# Editing a minibinder against a folate enzyme domain

A largely nonpolar helical face and the loops beside it form the surface this 64-residue binder covers. The target is a eukaryotic tetrahydrofolate dehydrogenase/cyclohydrolase NAD(P)-binding domain-containing protein. All structures and binding outcomes here are computed, not measured.

Target sequence: MDGEKILSVVSLDKDVDGFHPLNIGNLAMRGREPLFVPCTPKGCIELLLRSNVEIMGKNAVVIGRSNIVGLPTSLLLQRHHATVTTVHAFSKNPDTVTREADIVVSAAGVANLVRGSWLKPGAVVIDVGTNPVEDPNSEHGYTLTGDVCYEEAVRVVSAITPVPGGVGPMTVAMLLSNTLDSAKKAYRFT

Starting binder: MRRGRRRFTDEEIERLAREYLRRRLRGYFPGPDEYIDWAIRRVLRGMDRRTLQALARFIYERLQ

The two are predicted to dock like this:
Amino acid sequence: MDGEKILSVVSLDKDVDGFHPLNIGNLAMRGREPLFVPCTPKGCIELLLRSNVEIMGKNAVVIGRSNIVGLPTSLLLQRHHATVTTVHAFSKNPDTVTREADIVVSAAGVANLVRGSWLKPGAVVIDVGTNPVEDPNSEHGYTLTGDVCYEEAVRVVSAITPVPGGVGPMTVAMLLSNTLDSAKKAYRFT
Amino acid sequence: MRRGRRRFTDEEIERLAREYLRRRLRGYFPGPDEYIDWAIRRVLRGMDRRTLQALARFIYERLQ
């Protein structure tokens, strides 16, 4: 009877993760609501909220401007009333720019790019990077490292997400929560 | 149609979740497969059995 519900898998591949240009446009525009909030950026915001980090009025730096993480994270932070600066590979003096931030989200995909000297004392750091680094002594020959040099940053900042164990599990949680919500709607027909 | 009360094993639930996540993230989940597997297990471990079964059934139907 309702075979079209099964076909929603195709629709999911096209826009349900919130990456469709119209969805990103709605995310960027005041007074508009996106159909879906992208799960990794949503997870970044959720980590800040769960940590009691005030976003409104804060200086935020997002390192990276990919369509799937950096860009939508910048837009979400802006929707939460942060002053947002995008840093990327062509930015001059990215360390000086980043040091002004109360909140840093790094999604550059470069191991240990962000040094402790880039960070304002008391800043909050969300490290989205999951960069394999060769480690012959480990079980798989590598370990996962974030974009942020954790050993240096932890001496400066007030909070930092670990890699692994930070953004990744939160992204999975956000996507599965959205999936469960969709299942509830599908079975209720409300 | 008959909606069978299929129960999914823990292994099947993990496999379904992994396939679903990869489709939804379009292969852009940052990190190697071992990290994805670890993250999935961490999240699923926090769910009760009834919720796990409902999630698995929902995903299974959507992947068909």
């Amino acid at each position: 009877m309702d075979g079209e519900k099964i076909l929603s898998v195709v629709s999911l591949d096209k826009d349900v993760d919130g990456f469709h240009p119209l969805n990103i446009g709605n995310l960027a525009m005041r007074g508009r609501e996106p159909l879906f909030v992208p799960c990794t950026p949503k997870g970044c915001i959720e980590l800040l909220l769960r940590s009691n980090v005030e976003i409104m009025g804060k200086n935020a730096v997002v390192i990276g401007r990919s369509n799937i993480v950096g860009l939508p994270t910048s837009l979400l932070l802006q929707r939460h009333h942060a002053t947002v600066t995008t840093v990327h590979a062509f930015s001059k003096n990215p360390d000086t720019v980043t040091r002004e931030a109360d909140i840093v989200v790094s999604a550059a995909g470069v191991a240990n790019l962000v040094r402790g000297s880039w960070l304002k004392p008391g800043a909050v750091v969300i490290d989205v990077g999951t960069n394999p680094v060769e480690d012959p002594n480990s079980e798989h020959g590598y370990t996962l490292t974030g974009d942020v040099c954790y050993e240096e940053a932890v001496r400066v900042v007030s909070a930092i997400t670990p890699v692994p164990g930070g953004v990744g599990p939160m992204t999975v949680a956000m996507l599965l929560s959205n999936t469960l919500d969709s299942a509830k709607k599908a079975y209720r027909f409300t | 149609m008959r909606r069978g009360r299929r129960r999914f094993t823990d292994e099947e639930i993990e496999r379904l979740a992994r396939e679903y996540l990869r489709r939804r993230l379009r292969g852009y989940f940052p990190g190697p497969d071992e990290y994805i597997d670890w993250a999935i297990r961490r999240v699923l471990r926090g769910m009760d059995r009834r919720t796990l079964q409902a999630l698995a059934r929902f995903i299974y139907e959507r992947l068909q």

Each variant edits the incumbent, the best design so far, and is compared with it.

## P to Q at position 30, R to F at position 62

The binder's loop residue P30 makes a backbone hydrogen bond to target T130, and R62 rests against target L12. Can you tell whether these edits damage the interface?

No, predicted binding holds about level, and the incumbent stays. Q30 keeps the backbone bond, which needs no particular side chain. F62 finds no steady partner, suggesting the L12 contact is dispensable.

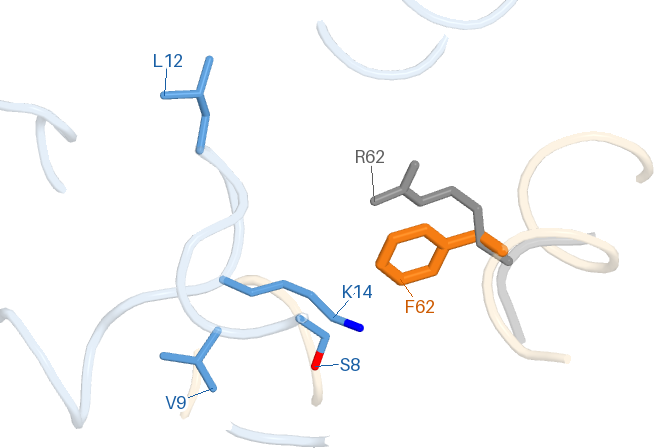
R to F at position 62 near target L12 and K14, with the old side chain gray, the new one orange and target residues blue. In every panel, a dashed line is a polar contact in that particular model; the discussion ignores those that don't recur across predictions.

## L to F at position 21, L to Y at positions 55 and 63

In the binder's first helix, L21 touches target V172 and L175. In its third, L55 touches target T179, while L63 has no steady contact. If these edits were made, would binding suffer?

Yes, predicted binding suffers, and the incumbent stays. The variant cannot be placed reliably. The aromatic rings may crowd the interface, but none can be singled out.

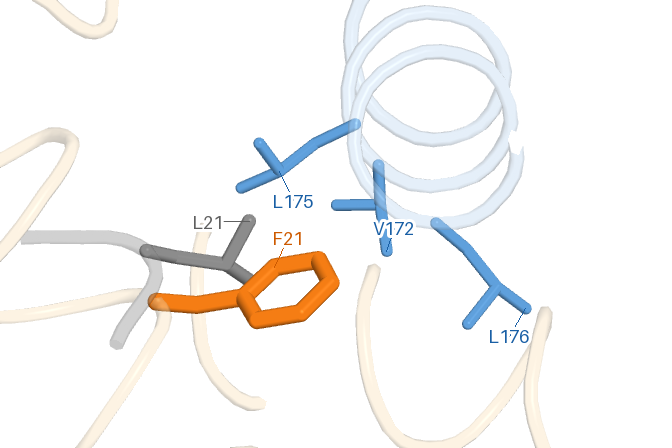
L to F at position 21, with target V172, L175 and L176.

## L to Q at position 21, R to F at position 26

Binder L21 meets target V172 and L175, while loop residue R26 grazes target D13 and K14. Judging this variant, does binding drop?

Yes, predicted binding drops sharply, and both edits are discarded. No dependable placement emerges. A long polar glutamine may suit that nonpolar patch poorly, though F26 could also be responsible.

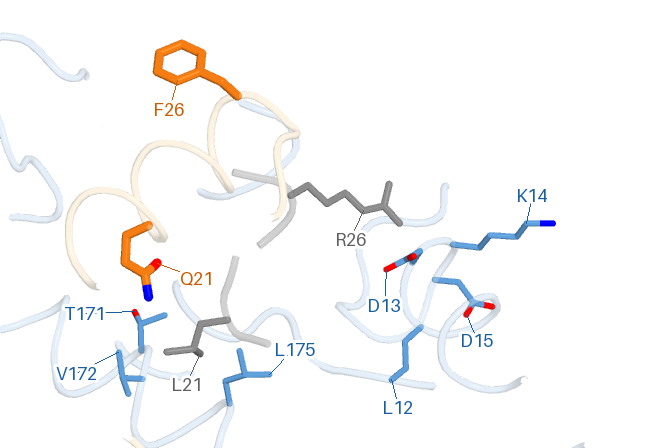
L to Q at position 21 and R to F at position 26, overlaid on the incumbent's pose near target D13, K14, V172 and L175.

## L to T at position 21

Binder L21 still lies against target V172 and L175. How does predicted affinity change with threonine there?

It rises greatly, and this variant becomes the incumbent. T21 touches only L175, and binder Y35 loses its hydrogen bond to target G168, so added contacts are not the explanation. A shorter side chain may let the helix settle better, which would also fit the F and Q variants.

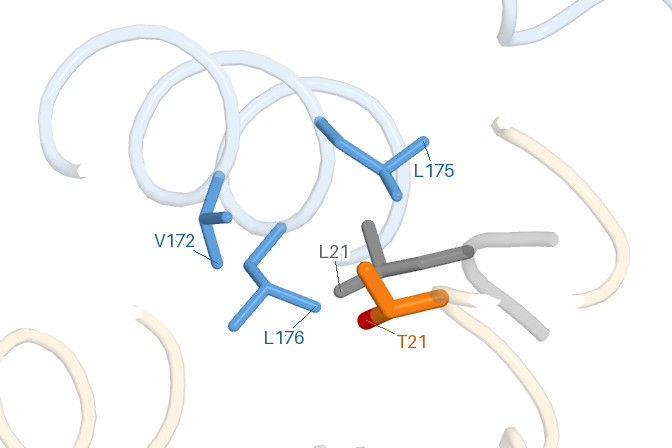
L to T at position 21, with target V172, L175 and L176.

## P to R at position 32, E to Q at positions 34 and 61

Binder P32 sits against target Y142 and L144. E34, in the second helix, touches target H140 and hydrogen-bonds to Y142, while E61 has no steady partner. Can you say whether these edits harm the interface?

Yes, binding likely suffers, so the incumbent stands. R32 keeps only L144, Q34 bonds to H140 instead, and Q61 bonds to target Y187. Losing Y142 or shifting the binder's charge may outweigh the new bonds.

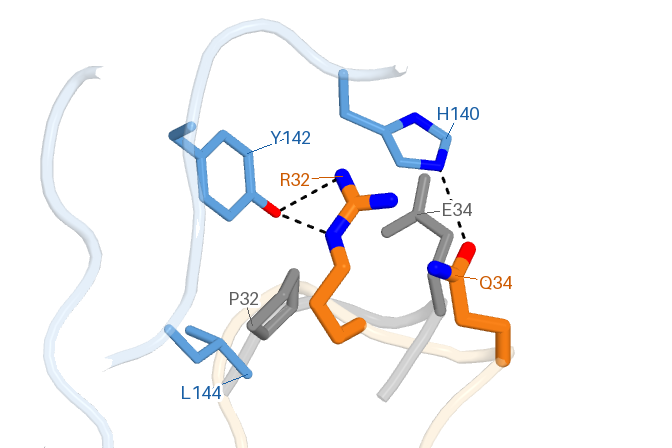
P to R at position 32 and E to Q at position 34, with target H140, Y142 and L144.

## A to E at position 54

A54, in the binder's third helix, makes no steady target contact. If it became glutamate, would binding suffer?

Yes, predicted binding suffers badly, and the edit is dropped. The model cannot settle on a bound arrangement. Contacts do not explain this; perhaps the site lacks room for a larger, charged group.

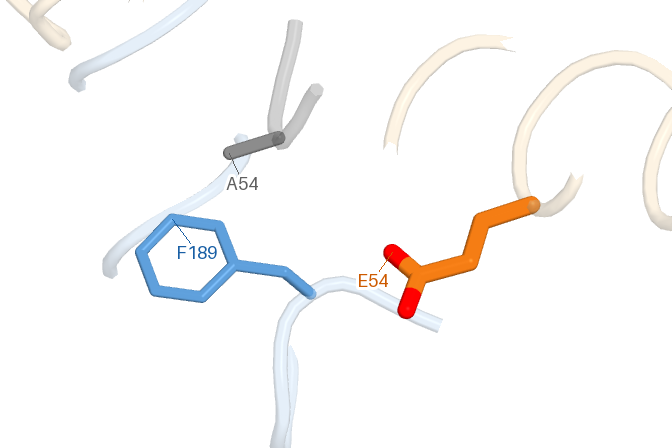
A to E at position 54, overlaid on the incumbent's pose near target F189.

## R to H at position 24

R24, in the binder's first helix, forms a salt bridge with target D17 and leans on L175. With histidine there, does binding drop?

No, predicted binding stays about even, and the incumbent remains. H24 gives up the bridge but touches target V16 and L175. A polar ring can apparently substitute at this partly charged edge.

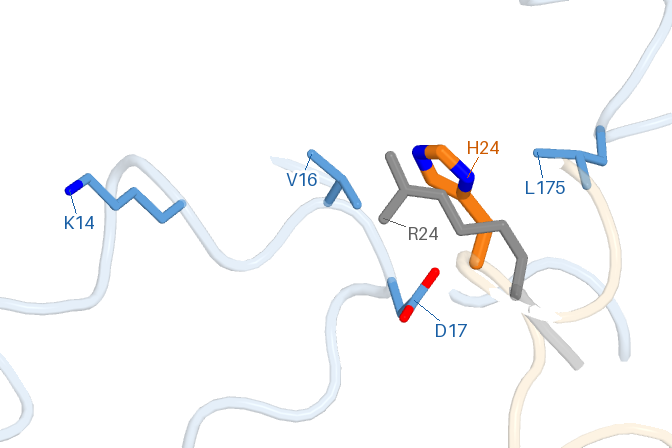
R to H at position 24, with target V16, D17 and L175.

## A to S at position 39

A39, in the binder's second helix, nestles against target P169 and V172. What does serine do to predicted affinity?

It rises, giving a new incumbent. S39 keeps both contacts, and binder T21 now reaches V172. Serine may fill the space more snugly, though no new hydrogen bond to the target accounts for the gain.

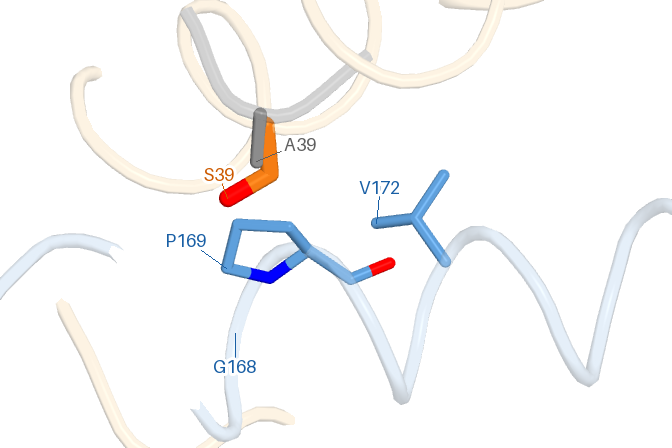
A to S at position 39, with target G168, P169 and V172.

## G to R at position 27

The binder's loop residue G27 only brushes target I68. Can you tell whether arginine here damages the interface?

No, binding likely holds, and the incumbent keeps its place. R27 also just skims I68, so the added side chain probably faces solvent.

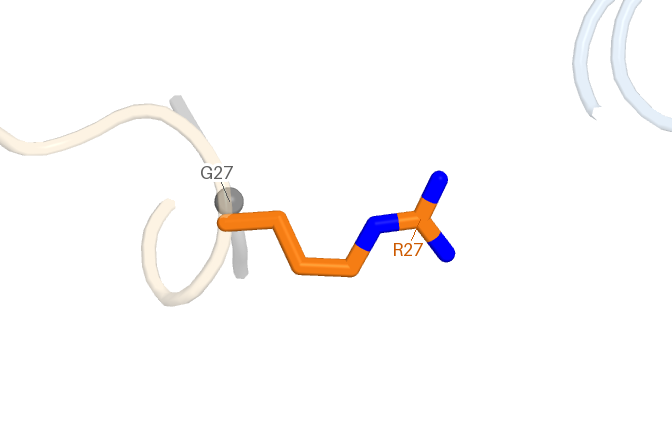
G to R at position 27, with no target residue near enough to draw.

## Y to E at position 35, F to Y at position 58

Binder Y35, in the second helix, touches target T130, L144, P164, G168 and P169 and hydrogen-bonds to the G165 backbone. F58, in the third, covers target T179, S182 and A183. If both edits were made, would binding suffer?

No, predicted binding improves, and both carry forward. E35 keeps the G165 bond and P169 contact, while Y58 adds A186. Binder P30 and P32 now reach target G168 and P164, perhaps using space the old ring occupied. Either edit could drive the gain.

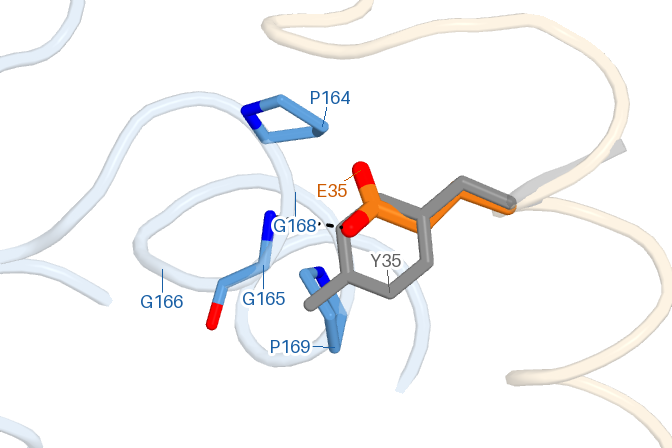
Y to E at position 35, with the old binder overlaid on the new pose near target P164, G165, G168 and P169.

## R to Y at position 2, L to Y at position 55, Y to F at position 58

Binder R2 has no steady contact, L55 meets target T179 and L180, and Y58 covers T179, S182, A183 and A186. Judging these edits together, does binding drop?

Yes, predicted binding drops, and the incumbent stays. Y2 finds no partner, Y55 trades L180 for L176, and F58 adds contacts with target Y187. Binder Y20 loses its hydrogen bond to target T179, possibly through crowding by Y55, although no edit is isolated.

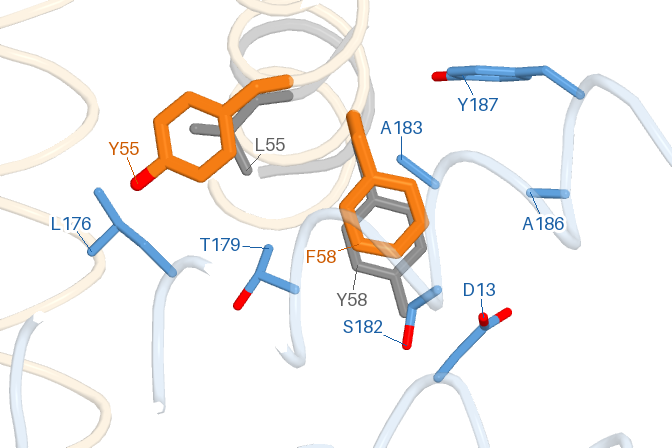
L to Y at position 55 and Y to F at position 58, with target L176, T179, A183 and Y187.

## P to Y at position 30, E to M at position 35

Binder P30 touches target V128, V167, G168 and T171, with a backbone hydrogen bond to G168. E35 bonds to the target's G165 backbone and touches P169. How does predicted affinity respond to this pair?

It falls, so neither is kept. Y30 retains only its contacts with G168 and T171, and M35 touches P164, G165 and P169 without bonding. Losing both hydrogen bonds plausibly costs more than methionine's contacts return.

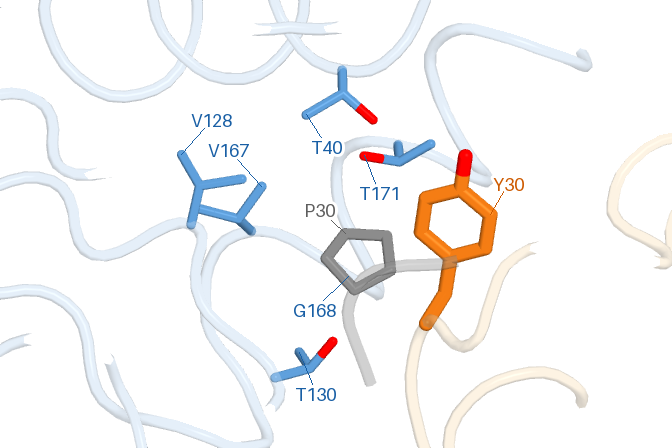
P to Y at position 30, with target V128, V167, G168 and T171.

## F to K at position 29

The binder's loop residue F29 lies against target G168 and V172. Can you say whether lysine here damages the interface?

Yes, binding likely suffers severely, and the incumbent stands. The variant has no reliable placement. The ring probably anchors the loop on a nonpolar patch where a charge would be costly to bury.

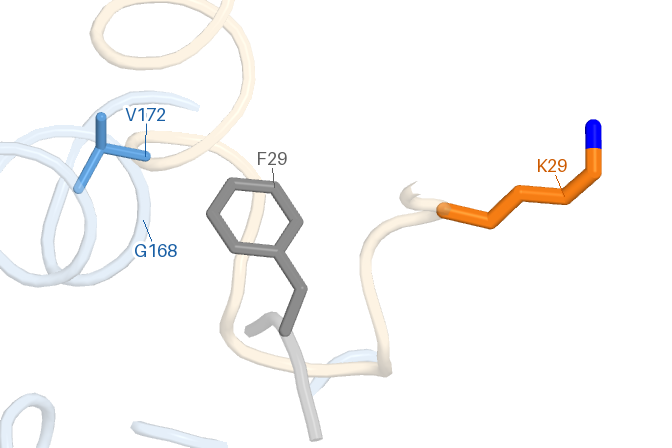
F to K at position 29, overlaid on the incumbent's pose near target G168 and V172.

## R to L at position 24

Binder R24 pairs with target D17 and touches L175. If it became leucine, would binding suffer?

Yes, predicted binding weakens, and R24 stays. L24 keeps only L175, and binder Y20 loses its bond to target T179. Since histidine is tolerated without the salt bridge, the likelier problem is a wholly nonpolar group beside D17.

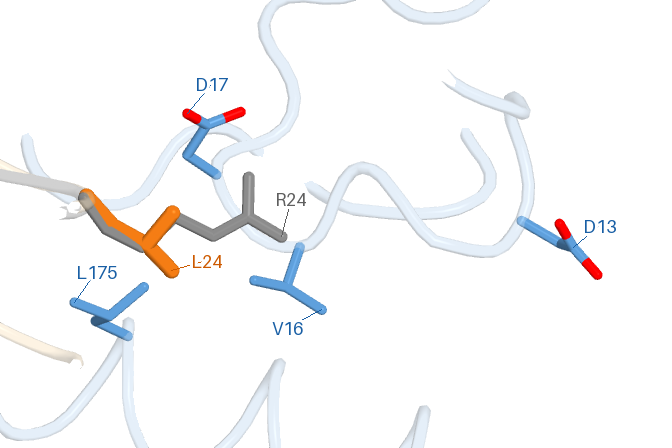
R to L at position 24, with target V16, D17 and L175.

## R to I at position 24, Y to W at position 28, V to M at position 43

Binder R24 engages target D17 and L175, loop residue Y28 touches target I68, and V43 in the second helix meets target A173 and L176. With these edits, does binding drop?

Yes, predicted binding drops, leaving the incumbent in place. I24 touches L12, D13, V16 and L175 without a salt bridge, W28 only grazes D17, T40 and I68, and M43 keeps valine's partners. Lost polarity at position 24 may again matter, but the other edits could contribute.

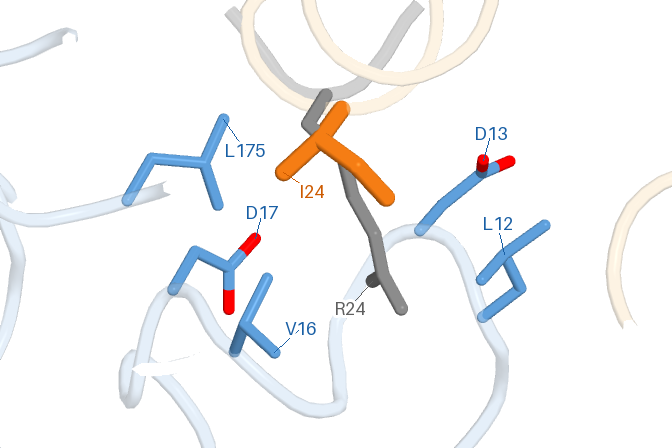
R to I at position 24, with target L12, D13, V16, D17 and L175.

## Y to N at position 20

Y20, in the binder's first helix, rests on target T179 and hydrogen-bonds to it. What happens to predicted affinity with asparagine?

It falls steeply, and the edit is rejected. N20 hardly reaches T179, the binder shifts, and the salt bridge from binder R24 to target D17 disappears. Tyrosine's reach and bulk appear to hold this helix in position.

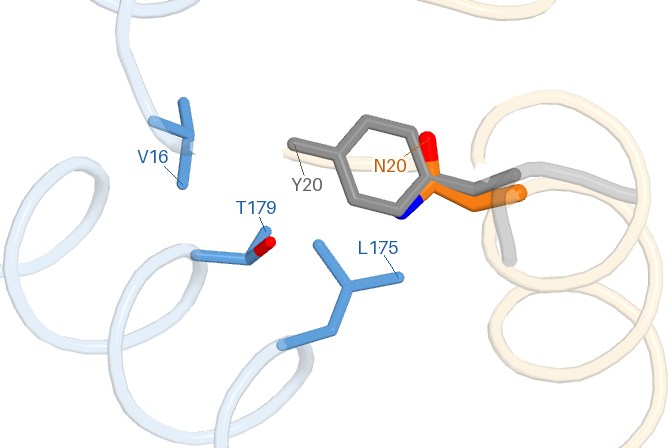
Y to N at position 20, with target V16, L175 and T179.

## E to D at position 35

Binder E35 hydrogen-bonds to the target's G165 backbone and touches P169. Can you tell whether aspartate harms the interface?

No, binding likely holds, and the incumbent remains. D35 preserves both interactions, suggesting that either length of acid can reach this backbone.

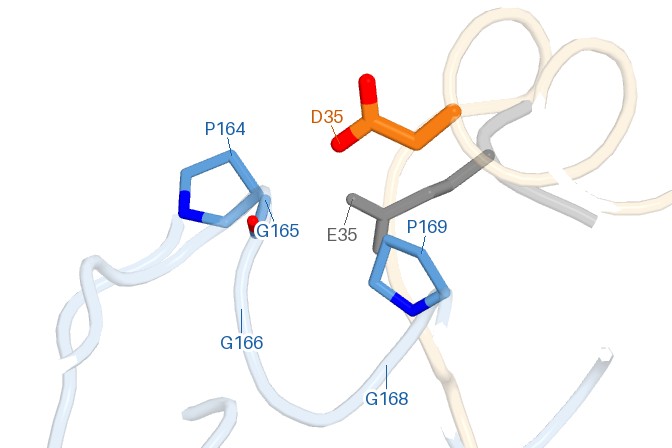
E to D at position 35, with target P164, G165 and P169.

## R to L at position 2, Y to R at position 28, P to A at position 32

Binder R2 has no steady partner, Y28 touches target I68, and P32 meets target L144 and P164. If these edits were made, would binding suffer?

No, predicted binding improves, and all are kept. R28 holds I68 and adds a hydrogen bond to target T40, A32 only skims T130 and L144, and L2 has no steady contact. Binder F29 gains target T130 and V167. The new bond and a resettled loop may help, but the credit cannot be divided.

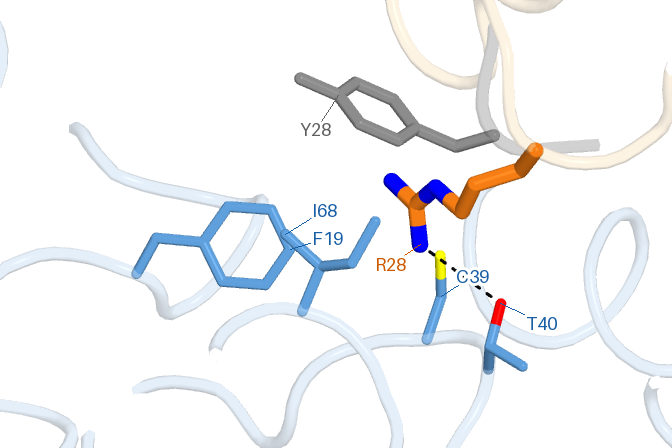
Y to R at position 28, with target F19, C39, T40 and I68.

## What the predictions favor

That last variant is the best overall, with a confidently modelled interface and far better predicted binding than the start. It carries L2, T21, R28, A32, E35, S39 and Y58.

Final binder: MLRGRRRFTDEEIERLAREYTRRRLRGRFPGADEEIDWSIRRVLRGMDRRTLQALARYIYERLQ

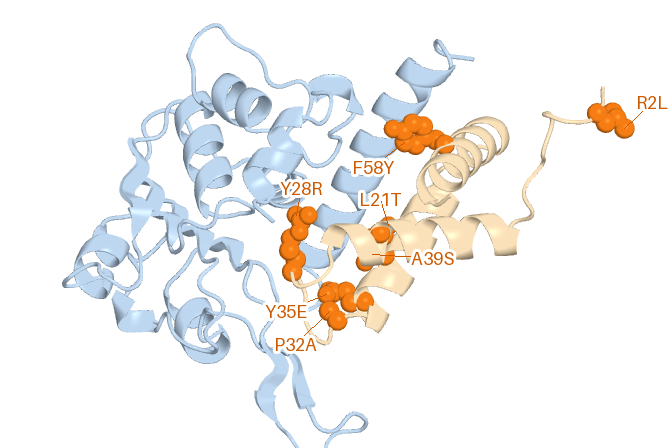
The final complex, with the target pale blue, the binder pale orange and side chains that differ from the start as orange spheres.

The predictions favor a close, mostly nonpolar fit along the target's helix from V167 to Y187. Binder Y20 and F29 look like aromatic anchors, at target T179 and around target G168. Small side chains suit the region near target V172 and L175, with threonine at binder position 21 and serine at 39. Binder L25, V43 and L55 supply nonpolar contact, and Y58 covers the helix's far end.

At the edges, the predictions favor polar partners: arginine or histidine at binder position 24 near target D17, and an acid at 35 for the target's G165 backbone. Arginine at 28 near target T40 also fits, though the gains at 28, 35 and 58 all come in combinations.

The clearest things to avoid in the binder are lysine at 29, asparagine at 20, glutamate at 54 and leucine at 24. Longer side chains at 21 and tyrosine at 55 also look unfavorable, although those appear only alongside other edits.